The target is a GntR family transcriptional regulator from Nocardia.

Target sequence: MNARRGRTPLSERVYRSLQRDLAAGALVPTERLGEERLAETYGVSRTPVREALARLYADGLLERHADGLYPYRPRVDELGDLYELRIVLEARGIQRLQAPAAGLPEPLAATAPPRAPGPVTLPAPPGQPSGLPNTEAVRGELETWRRIRAHPPAPGAALITADEQFHTTLLHAAGNSALADALTTVHARVRPVRALDMPTPARIAAMADDHIAIAEQLLSRDFETALRTLLAHLTSSRAHVLTRARRALELTRLAQAVRE

Starting nanobody, numbered sequentially along the chain: QVQLQESGGGSVQAGGSLRLSCVASGSTLSIHVMDWYRQAPGKQRELVAGIWKGGLELYGDFVKGRFTISRDNAKNTVYLQMDSLKPEDTAVYYCAARLREGGRYTDPYWGHGTQVTVSS

In silico complex, binder last:
């Protein structure tokens, strides 16, 4: 695979066209994506095609099989299970901050948190300072997401990476890098379906609003509210991911029926 | 401890294009975001574009797809490709870099600026 030495106008055109076709379900998942055929299709040499395919593979939109590259096919049941694991890992990161040594009385609940799996409650590690161990990392994420909210970026791999970094940073900041490492594995397995997603500016703004709220609540040591906000956010993300996966499969079936 | 040098400014007719460059030197490994700002006479400095280390790009609302920010990590250089330039784009363009140390962003390091003049 060629290194990422820069994108040419030809490779960018091929990349965008293929990305659009993948999102629309116009590429048959059982049909190999051949460099030569695509070069003929786009009226270009094989080099810009190879670069575009390498980029799409790195984005998670393609699957490698023994004989070449194929369009990614979502697995809806696996995605549901992965989000359950994600919720367990991320909720635990905040719950570990709610130790009695934090000195906060249990607030009177005005509303119950969203229905979520009952996470394991463990005492805070001995000698841990009360509250959030690394506030500076959370402040950095707050600043990043405030800028994203003010200037919503285009959807794509870079936004997905920034979202993943927000969530892993929260686990690192909560003082348990092992939770963050486990979450990274979940991110890698969910990333392909997210690469198919083309959120509207309004959805990107809502994501940023949720991230900002969670970060602010953590920094103000309102861990109970931060946990509720996080769980609602993850529940919404799960719904979007499952809906996108089902839509991708439906669009592929419709495209195959038309071609027949 | 980070020095920024802009280049590529100049005069161009409306509808034309310019490509700005900003080279960072010094303690550059911690640079997490690089921005372009602009300031016209009598106006406040405003964000034109920013790019994060991971490639996330954002743009000021007035850009409307006319400008593209990019970076070359090997050269510690950020670029601003400006197409379809308008007289309203006339300003001094500044490069800014922010480091992220211990998770927190530093205050920005600023370049000296480069003049862009767009005539009608």
């Amino acid at each position: 695979m060629n290194a990422r030495r820069g994108r040419t106008p030809l490779s960018e055109r091929v990349y965008r066209s293929l990305q659009r076709d993948l999102a629309a379900g116009a590429l048959v998942p059982t049909e190999r994506l051949g460099e030569e055929r695509l070069a003929e299709t786009y009226g270009v040499s094989r080099t810009p095609v190879r670069e575009a395919l390498a980029r799409l593979y790195a984005d998670g939109l393609l699957e490698r099989h023994a004989d070449g590259l194929y369009p990614y096919r979502p697995r809806v049941d696996e995605l549901g299970d992965l989000y359950e694991l994600r919720i367990v890992l991320e909720a635990r990161g905040i719950q570990r901050l709610q130790a009695p040594a934090a000195g906060l009385p249990e607030p009177l609940a005005a509303t119950a948190p969203p229905r979520a799996p009952g996470p394991v409650t463990l005492p805070a590690p001995p000698g841990q300072p009360s509250g959030l161990p690394n506030t500076e990392a959370v402040r950095g994420e707050l600043e990043t997401w405030r800028r994203i909210r003010a200037h919503p970026p285009a959807p794509g791999a870079a936004l997905i990476t920034a979202d993943e970094q927000f969530h892993t940073t929260l686990l690192h900041a909560a003082g348990n890098s092992a939770l963050a490492d486990a979450l990274t594995t979940v991110h890698a397995r969910v990333r392909p379906v997210r690469a198919l997603d083309m959120p509207t500016p309004a959805r990107i703004a809502a994501m940023a609003d949720d991230h900002i709220a969670i970060a602010e609540q953590l920094l103000s040591r309102d861990f109970e509210t931060a946990l509720r906000t996080l769980l609602a956010h993850l529940t919404s993300s799960r719904a979007h991911v499952l809906t996108r996966a089902r839509r991708a499969l439906e669009l592929t079936r419709l495209a195959q029926a038309v071609r027949e | 401890q980070v020095q920024l040098q802009e280049s590529g400014g100049g005069s161009v007719q409306a509808g034309g294009s310019l490509r700005l460059s900003c080279v960072a030197s010094g303690s550059t490994l911690s640079i997490h975001v690089m921005d372009w700002y602009r300031q016209a006479p009598g106006k406040q400095r405003e964000l034109v574009a920013g790019i994060w280390k991971g490639g996330l790009e954002l743009y000021g609302d007035f850009v409307k797809g006319r400008f593209t920010i990019s970076r070359d990590n090997a050269k510690n250089t950020v670029y601003l490709q400006m197409d379809s330039l308008k007289p309203e784009d006339t300003a001094v363009y500044y490069c800014a870099a922010r480091l992220r140390e211990g998770g927190r962003y530093t205050d920005p390091y600023w370049g000296h600026g480069t003049q862009v003049t767009v005539s009608s």

All structures and binding effects described here are predicted by computation, and none is measured in a laboratory.

## Isoleucine at 33

What does one more carbon do in CDR1? V33I changes a binder valine that only grazes the target's R147.

The mutation is predicted to be advantageous, and this candidate becomes the running best. I33 packs against R147, probably because its extra length reaches the hydrocarbon stem of the arginine.

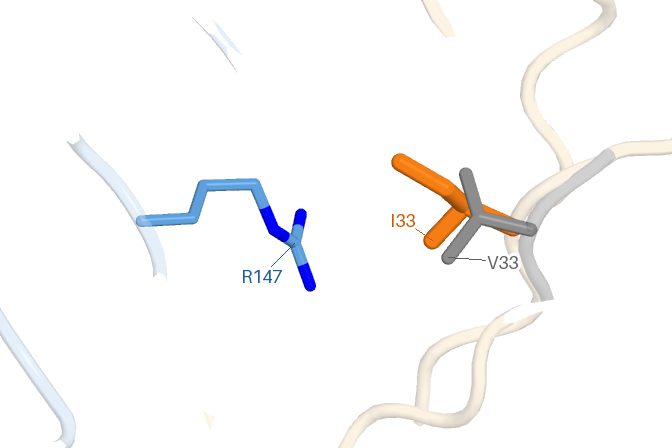
V33I beside R147, with the old side chain gray, the new one orange and the target residue blue. Here and below, any dashes link polar atoms that lie close in one sampled model; the description keeps to bonds found in a majority of the models.

## Phenylalanine at 103

How does a ring fare in place of a CDR3 glycine? G103F alters a binder residue that lightly brushes the target's E136, A137 and G140.

Predicted binding is far weaker, with no reliable bound structure, so G103 stays. The ring may have no room so near the target's helix, or the loop may need glycine's backbone freedom.

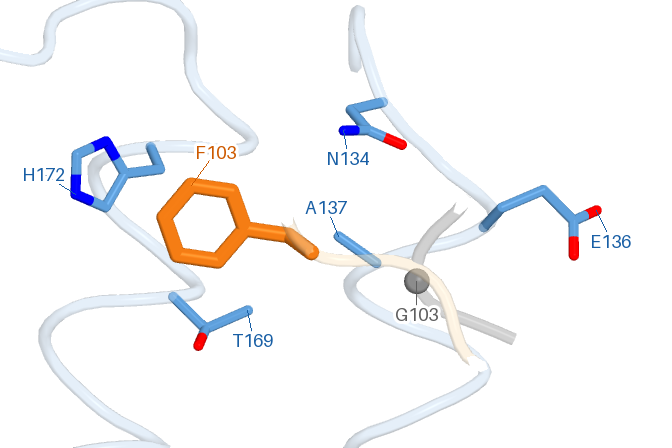
G103F with the target's N134, E136, A137, T169 and H172.

## Aspartate at 33

How does charge compare with packing beside the target's R147? I33D replaces the binder isoleucine resting against it.

The swap is predicted to be tolerated, with no real gain, and I33 is kept. D33 forms a salt bridge with R147. Elsewhere, the binder's H32 and R98 gain hydrogen bonds to the target's Q165 and T144, and its W52 packs against I148, while its R100 loses a hydrogen bond to the A137 backbone. Arginine's greasy stem and charged tip apparently offer comparable ways to engage it.

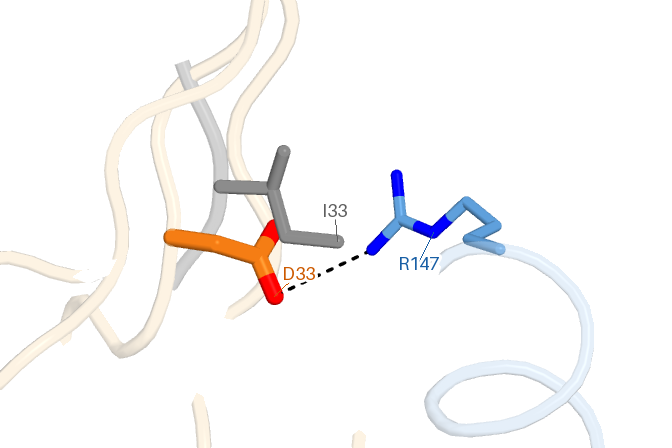
I33D next to the target's R147.

## Positions 54 and 98

What happens when CDR2 and CDR3 change together in G54N/R98Y? The binder's G54 just touches the target's A158. Its R98 makes a salt bridge with E143 but also sits near the like-charged R147.

The pair underperforms badly in silico and is dropped. No dependable pose emerges. Tyrosine gives up the salt bridge and asparagine could strain the loop, but their effects cannot be separated.

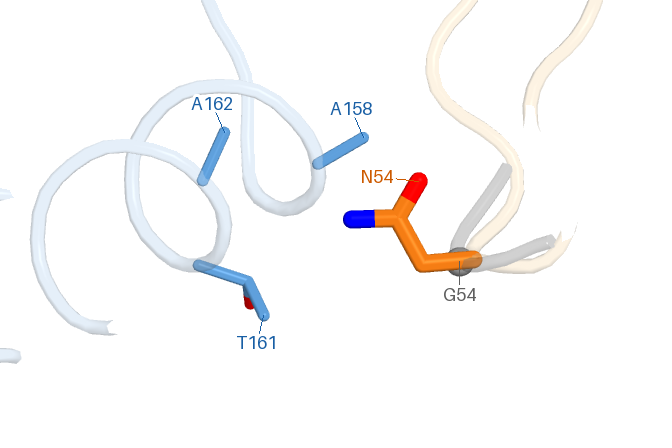
G54N with the target's A158, T161 and A162.

## Asparagine at 35

What does the charge at binder position 35 contribute? D35N puts a neutral amide of similar shape where aspartate forms a salt bridge with the target's R147.

This is predicted to be severely damaging, leaving no trustworthy complex, and D35 remains. Since the size hardly changes, the lost negative charge is the likely cause.

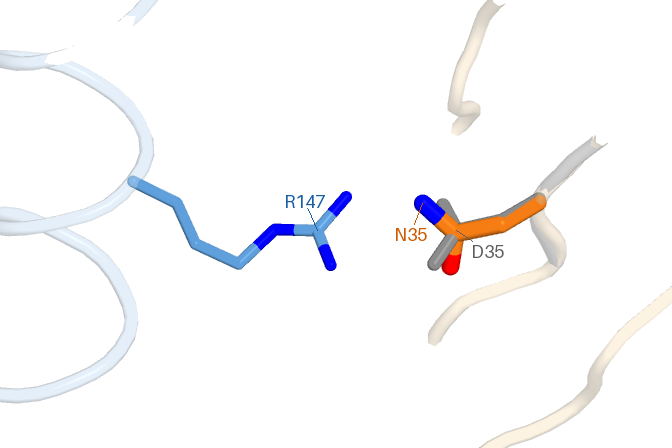
D35N, laid onto the earlier design's pose, beside the target's R147.

## Valine at 50

What does a branched side chain do at binder position 50? G50V replaces a CDR2 glycine in glancing contact with the target's R147.

Predicted binding is much weaker, and the candidate is set aside with its placement uncertain. Valine may crowd the space that R147 occupies among the surrounding binder side chains.

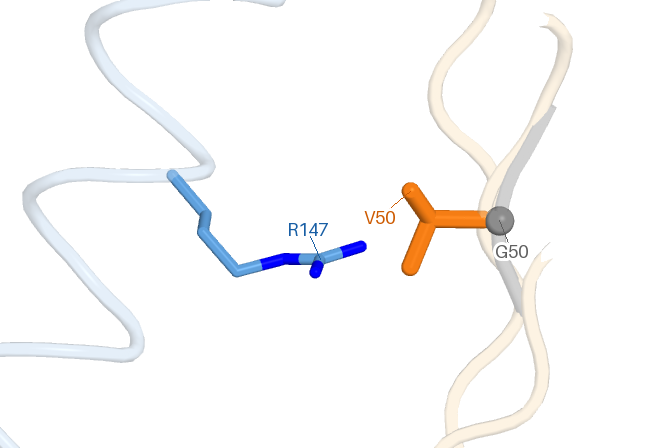
G50V, superimposed on the earlier design's pose, with the target's R147.

## Methionine at 103

How does a flexible chain fare near the target's E136, A137 and G140? G103M replaces the binder glycine that skims them.

The candidate falls far short of the running best in silico and is discarded. Like phenylalanine, methionine yields no convincing pose, which suggests the trouble goes beyond the rigidity of a ring.

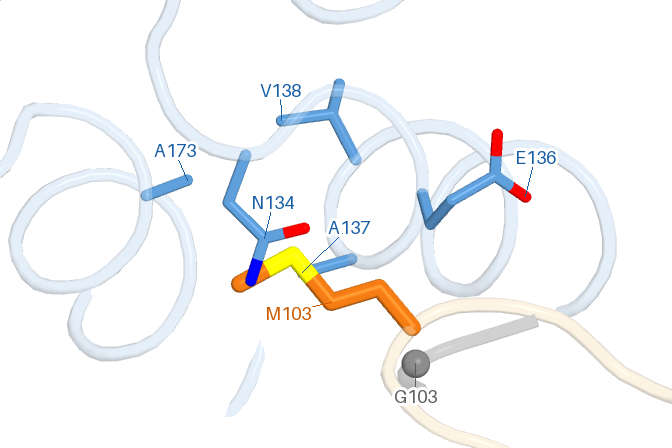
G103M, placed on the earlier design's pose, with the target's N134, E136, A137, V138 and A173.

## Positions 55 and 103

What do small side chains do in place of two binder glycines? In G55T/G103A, the original G55 grazes the target's A158, and G103 lies lightly against E136, A137 and G140.

Together they are predicted to be highly damaging, and neither is kept. The bound arrangement is unresolved. Either could cause crowding or restrict a loop, so this does not show whether alanine alone would fit at 103.

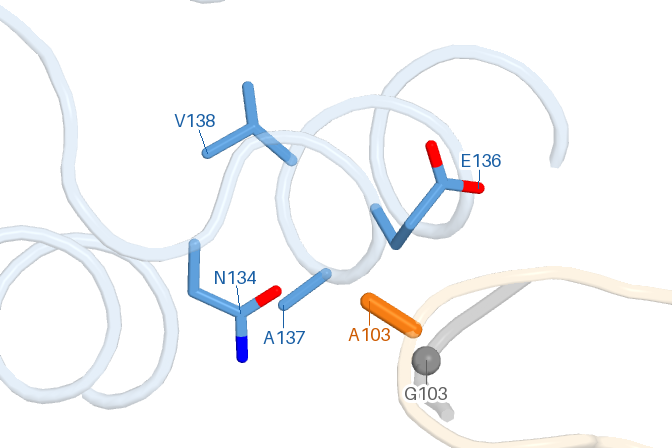
G103A, overlaid on the earlier design's pose, with the target's N134, E136, A137 and V138.

## Aspartate at 32

What follows from changing a residue with no steady target contact? H32D puts a negative charge in place of such a histidine in the binder's CDR1.

Predicted binding is stronger, and H32D joins V33I in the running best. D32 has no lasting contact either, so the interface does not explain the gain. An effect on loop shape or overall charge is possible.

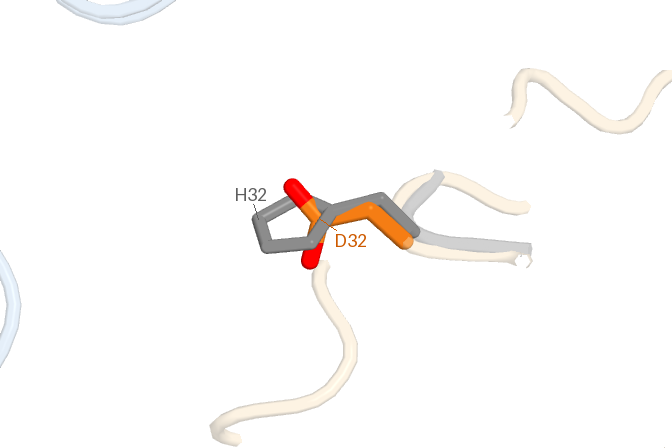
H32D, with no target residue close enough to be drawn.

## Threonine at 59

Does side-chain identity matter when the contact runs through the backbone? Y59T changes a binder tyrosine whose backbone hydrogen-bonds to the target's H151.

The candidate underperforms by a wide margin in silico, so Y59 stays. Yet T59 keeps that bond, and the binder's R104 even loses an unfavorable approach to the target's R139. These contacts do not account for the result. Perhaps tyrosine supports the binder's own structure.

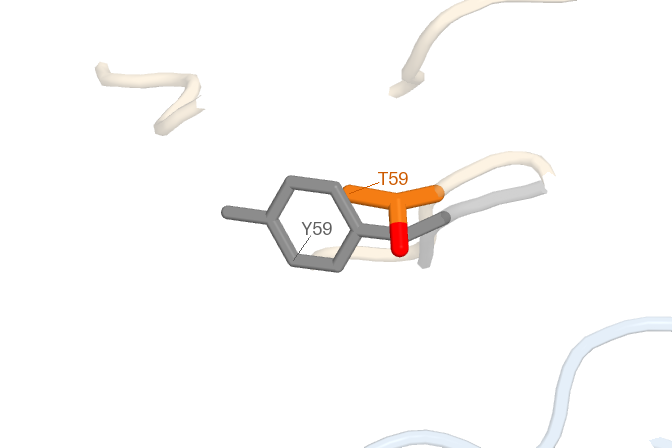
Y59T, with no target residue near enough to show.

## Lysine at 100

How do two positive side chains compare in CDR3? R100K replaces a binder arginine that forms a salt bridge with the target's E141, packs against G140 and hydrogen-bonds to the A137 backbone.

Predicted binding is essentially unchanged, and the running best retains R100. Lysine preserves only the salt bridge, suggesting that the charge matters more than arginine's other contacts.

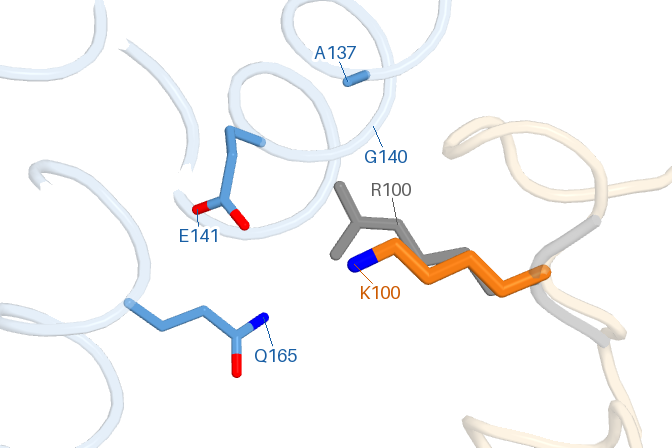
R100K with the target's A137, G140, E141 and Q165.

## Glutamate at 35

What about the same charge on a longer arm? D35E extends the binder aspartate that pairs with the target's R147.

Modelled binding is far weaker, no credible pose is found, and the mutation is rejected. Taken with D35N, this suggests that the site needs both a negative charge and aspartate's short reach.

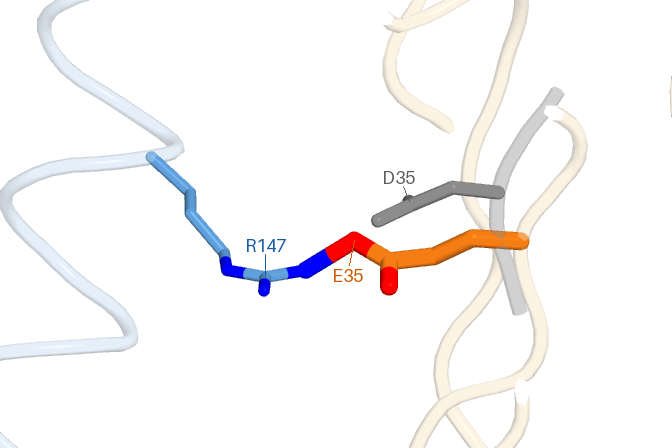
D35E beside the target's R147.

## Positions 56 and 98

How does L56A/R98Y affect two different kinds of contact? The binder's L56 nestles against the target's I148, P153, A158 and L159, while its R98 pairs with E143 close to the positive R147.

The combination is predicted to be very damaging and is not carried forward. It gives no reliable complex. Alanine likely leaves a hydrophobic patch uncovered, and tyrosine cannot make the salt bridge. Both candidates containing R98Y fare poorly, but neither tests it alone.

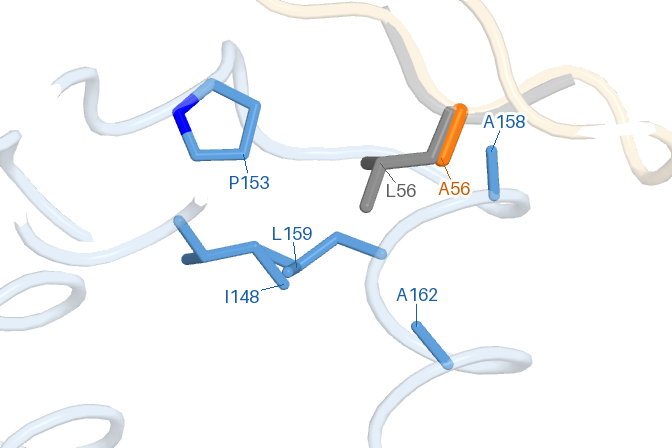
L56A, laid onto the earlier design's pose, with the target's I148, P153, A158, L159 and A162.

## Positions 31 and 52

What comes of placing phenylalanine in both CDR1 and CDR2? In I31F/W52F, the binder's original I31 has no steady target contact, while its W52 packs against the target's T144 and R147.

This candidate outperforms the running best in silico and takes its place. F31 still makes no steady contact, and F52 packs against T144 alone. The binder's L58, however, gains packing with the target's I148 and P153. The smaller ring may let CDR2 settle closer, though neither mutation can be credited individually.

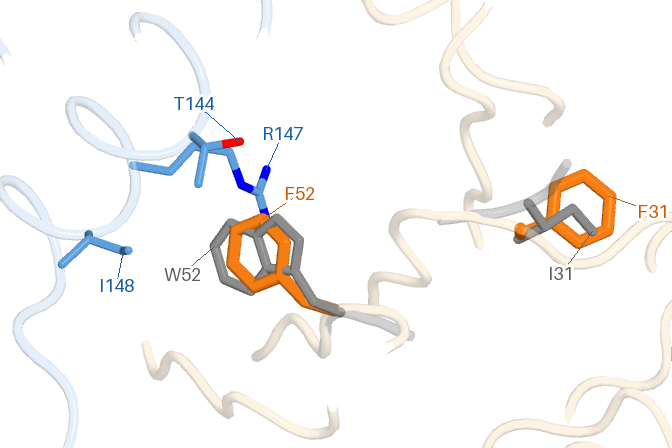
I31F/W52F with the target's T144, R147 and I148.

## Positions 59 and 104

What if one arginine is added and another removed, as in Y59R/R104W? The binder's Y59 backbone hydrogen-bonds to the target's H151. Its R104 packs against and forms a salt bridge with E136, while lying near the like-charged R139.

Predicted binding drops sharply, and both original residues stay. The pose is too uncertain to read. Losing the E136 pairing may hurt, as may losing the tyrosine, given Y59T, but their shares are unknown.

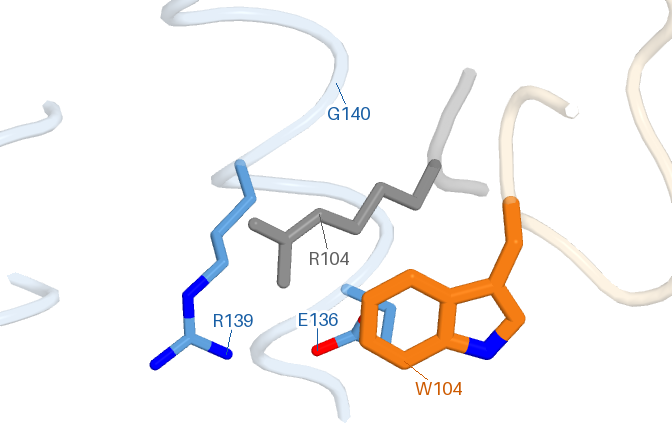
R104W, superimposed on the earlier design's pose, with the target's E136, R139 and G140.

## Lysine at 103

How does a positive charge fare beside the target's acidic E136? G103K replaces the binder glycine that brushes this residue, A137 and G140.

The mutation is predicted to be strongly damaging, with no dependable pose, and is left out. Aromatic, flexible and charged side chains all fare poorly here, pointing to tight space or a backbone shape that requires glycine.

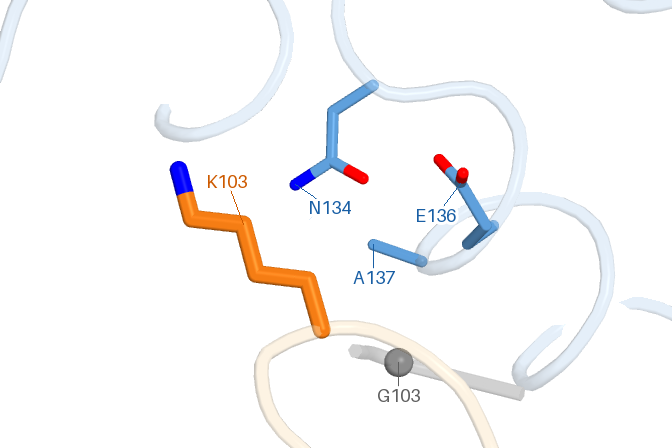
G103K with the target's N134, E136 and A137.

## What this target wants

The best design overall carries I31F/H32D/V33I/W52F, and its predicted binding is far stronger than the starting nanobody's, with a confidently modelled interface.

Its sequence: QVQLQESGGGSVQAGGSLRLSCVASGSTLSFDIMDWYRQAPGKQRELVAGIFKGGLELYGDFVKGRFTISRDNAKNTVYLQMDSLKPEDTAVYYCAARLREGGRYTDPYWGHGTQVTVSS

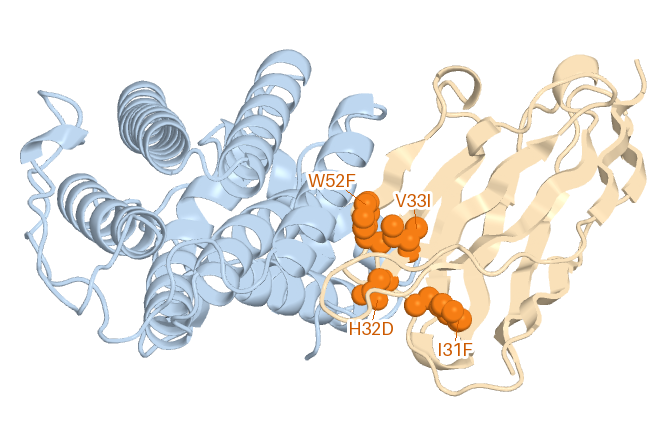
The whole final complex, with the target pale blue, the binder pale orange and side chains that differ from the start as orange spheres.

The predictions favor a binder built around the target's R147. Binder position 35 needs aspartate's charge and length, while position 33 can engage the arginine through isoleucine's packing or aspartate's charge.

Nearby, the favored design covers the target with nonpolar side chains. The binder's F52 meets T144, its L56 and L58 share the patch around I148 and P153, and its L47 and L58 flank H151. The binder's Y59 hydrogen-bonds to H151 through its backbone, yet tyrosine is still preferred to threonine. Away from direct contact, D32 is favored, as is F31 when paired with F52.

In CDR3, the modelled interface matches positive charges to the target's glutamates: R98 with E143, arginine or lysine at 100 with E141, and R104 with E136. The binder's Y105 adds packing against G140 and E143 and a hydrogen bond to T144.

The predictions argue against neutralizing or lengthening the binder's D35, and against adding bulk at its G50 or G103. Changes at binder positions 54, 55, 56, 98 and 104 fare poorly too, but only in pairs, so keeping those residues is a precaution.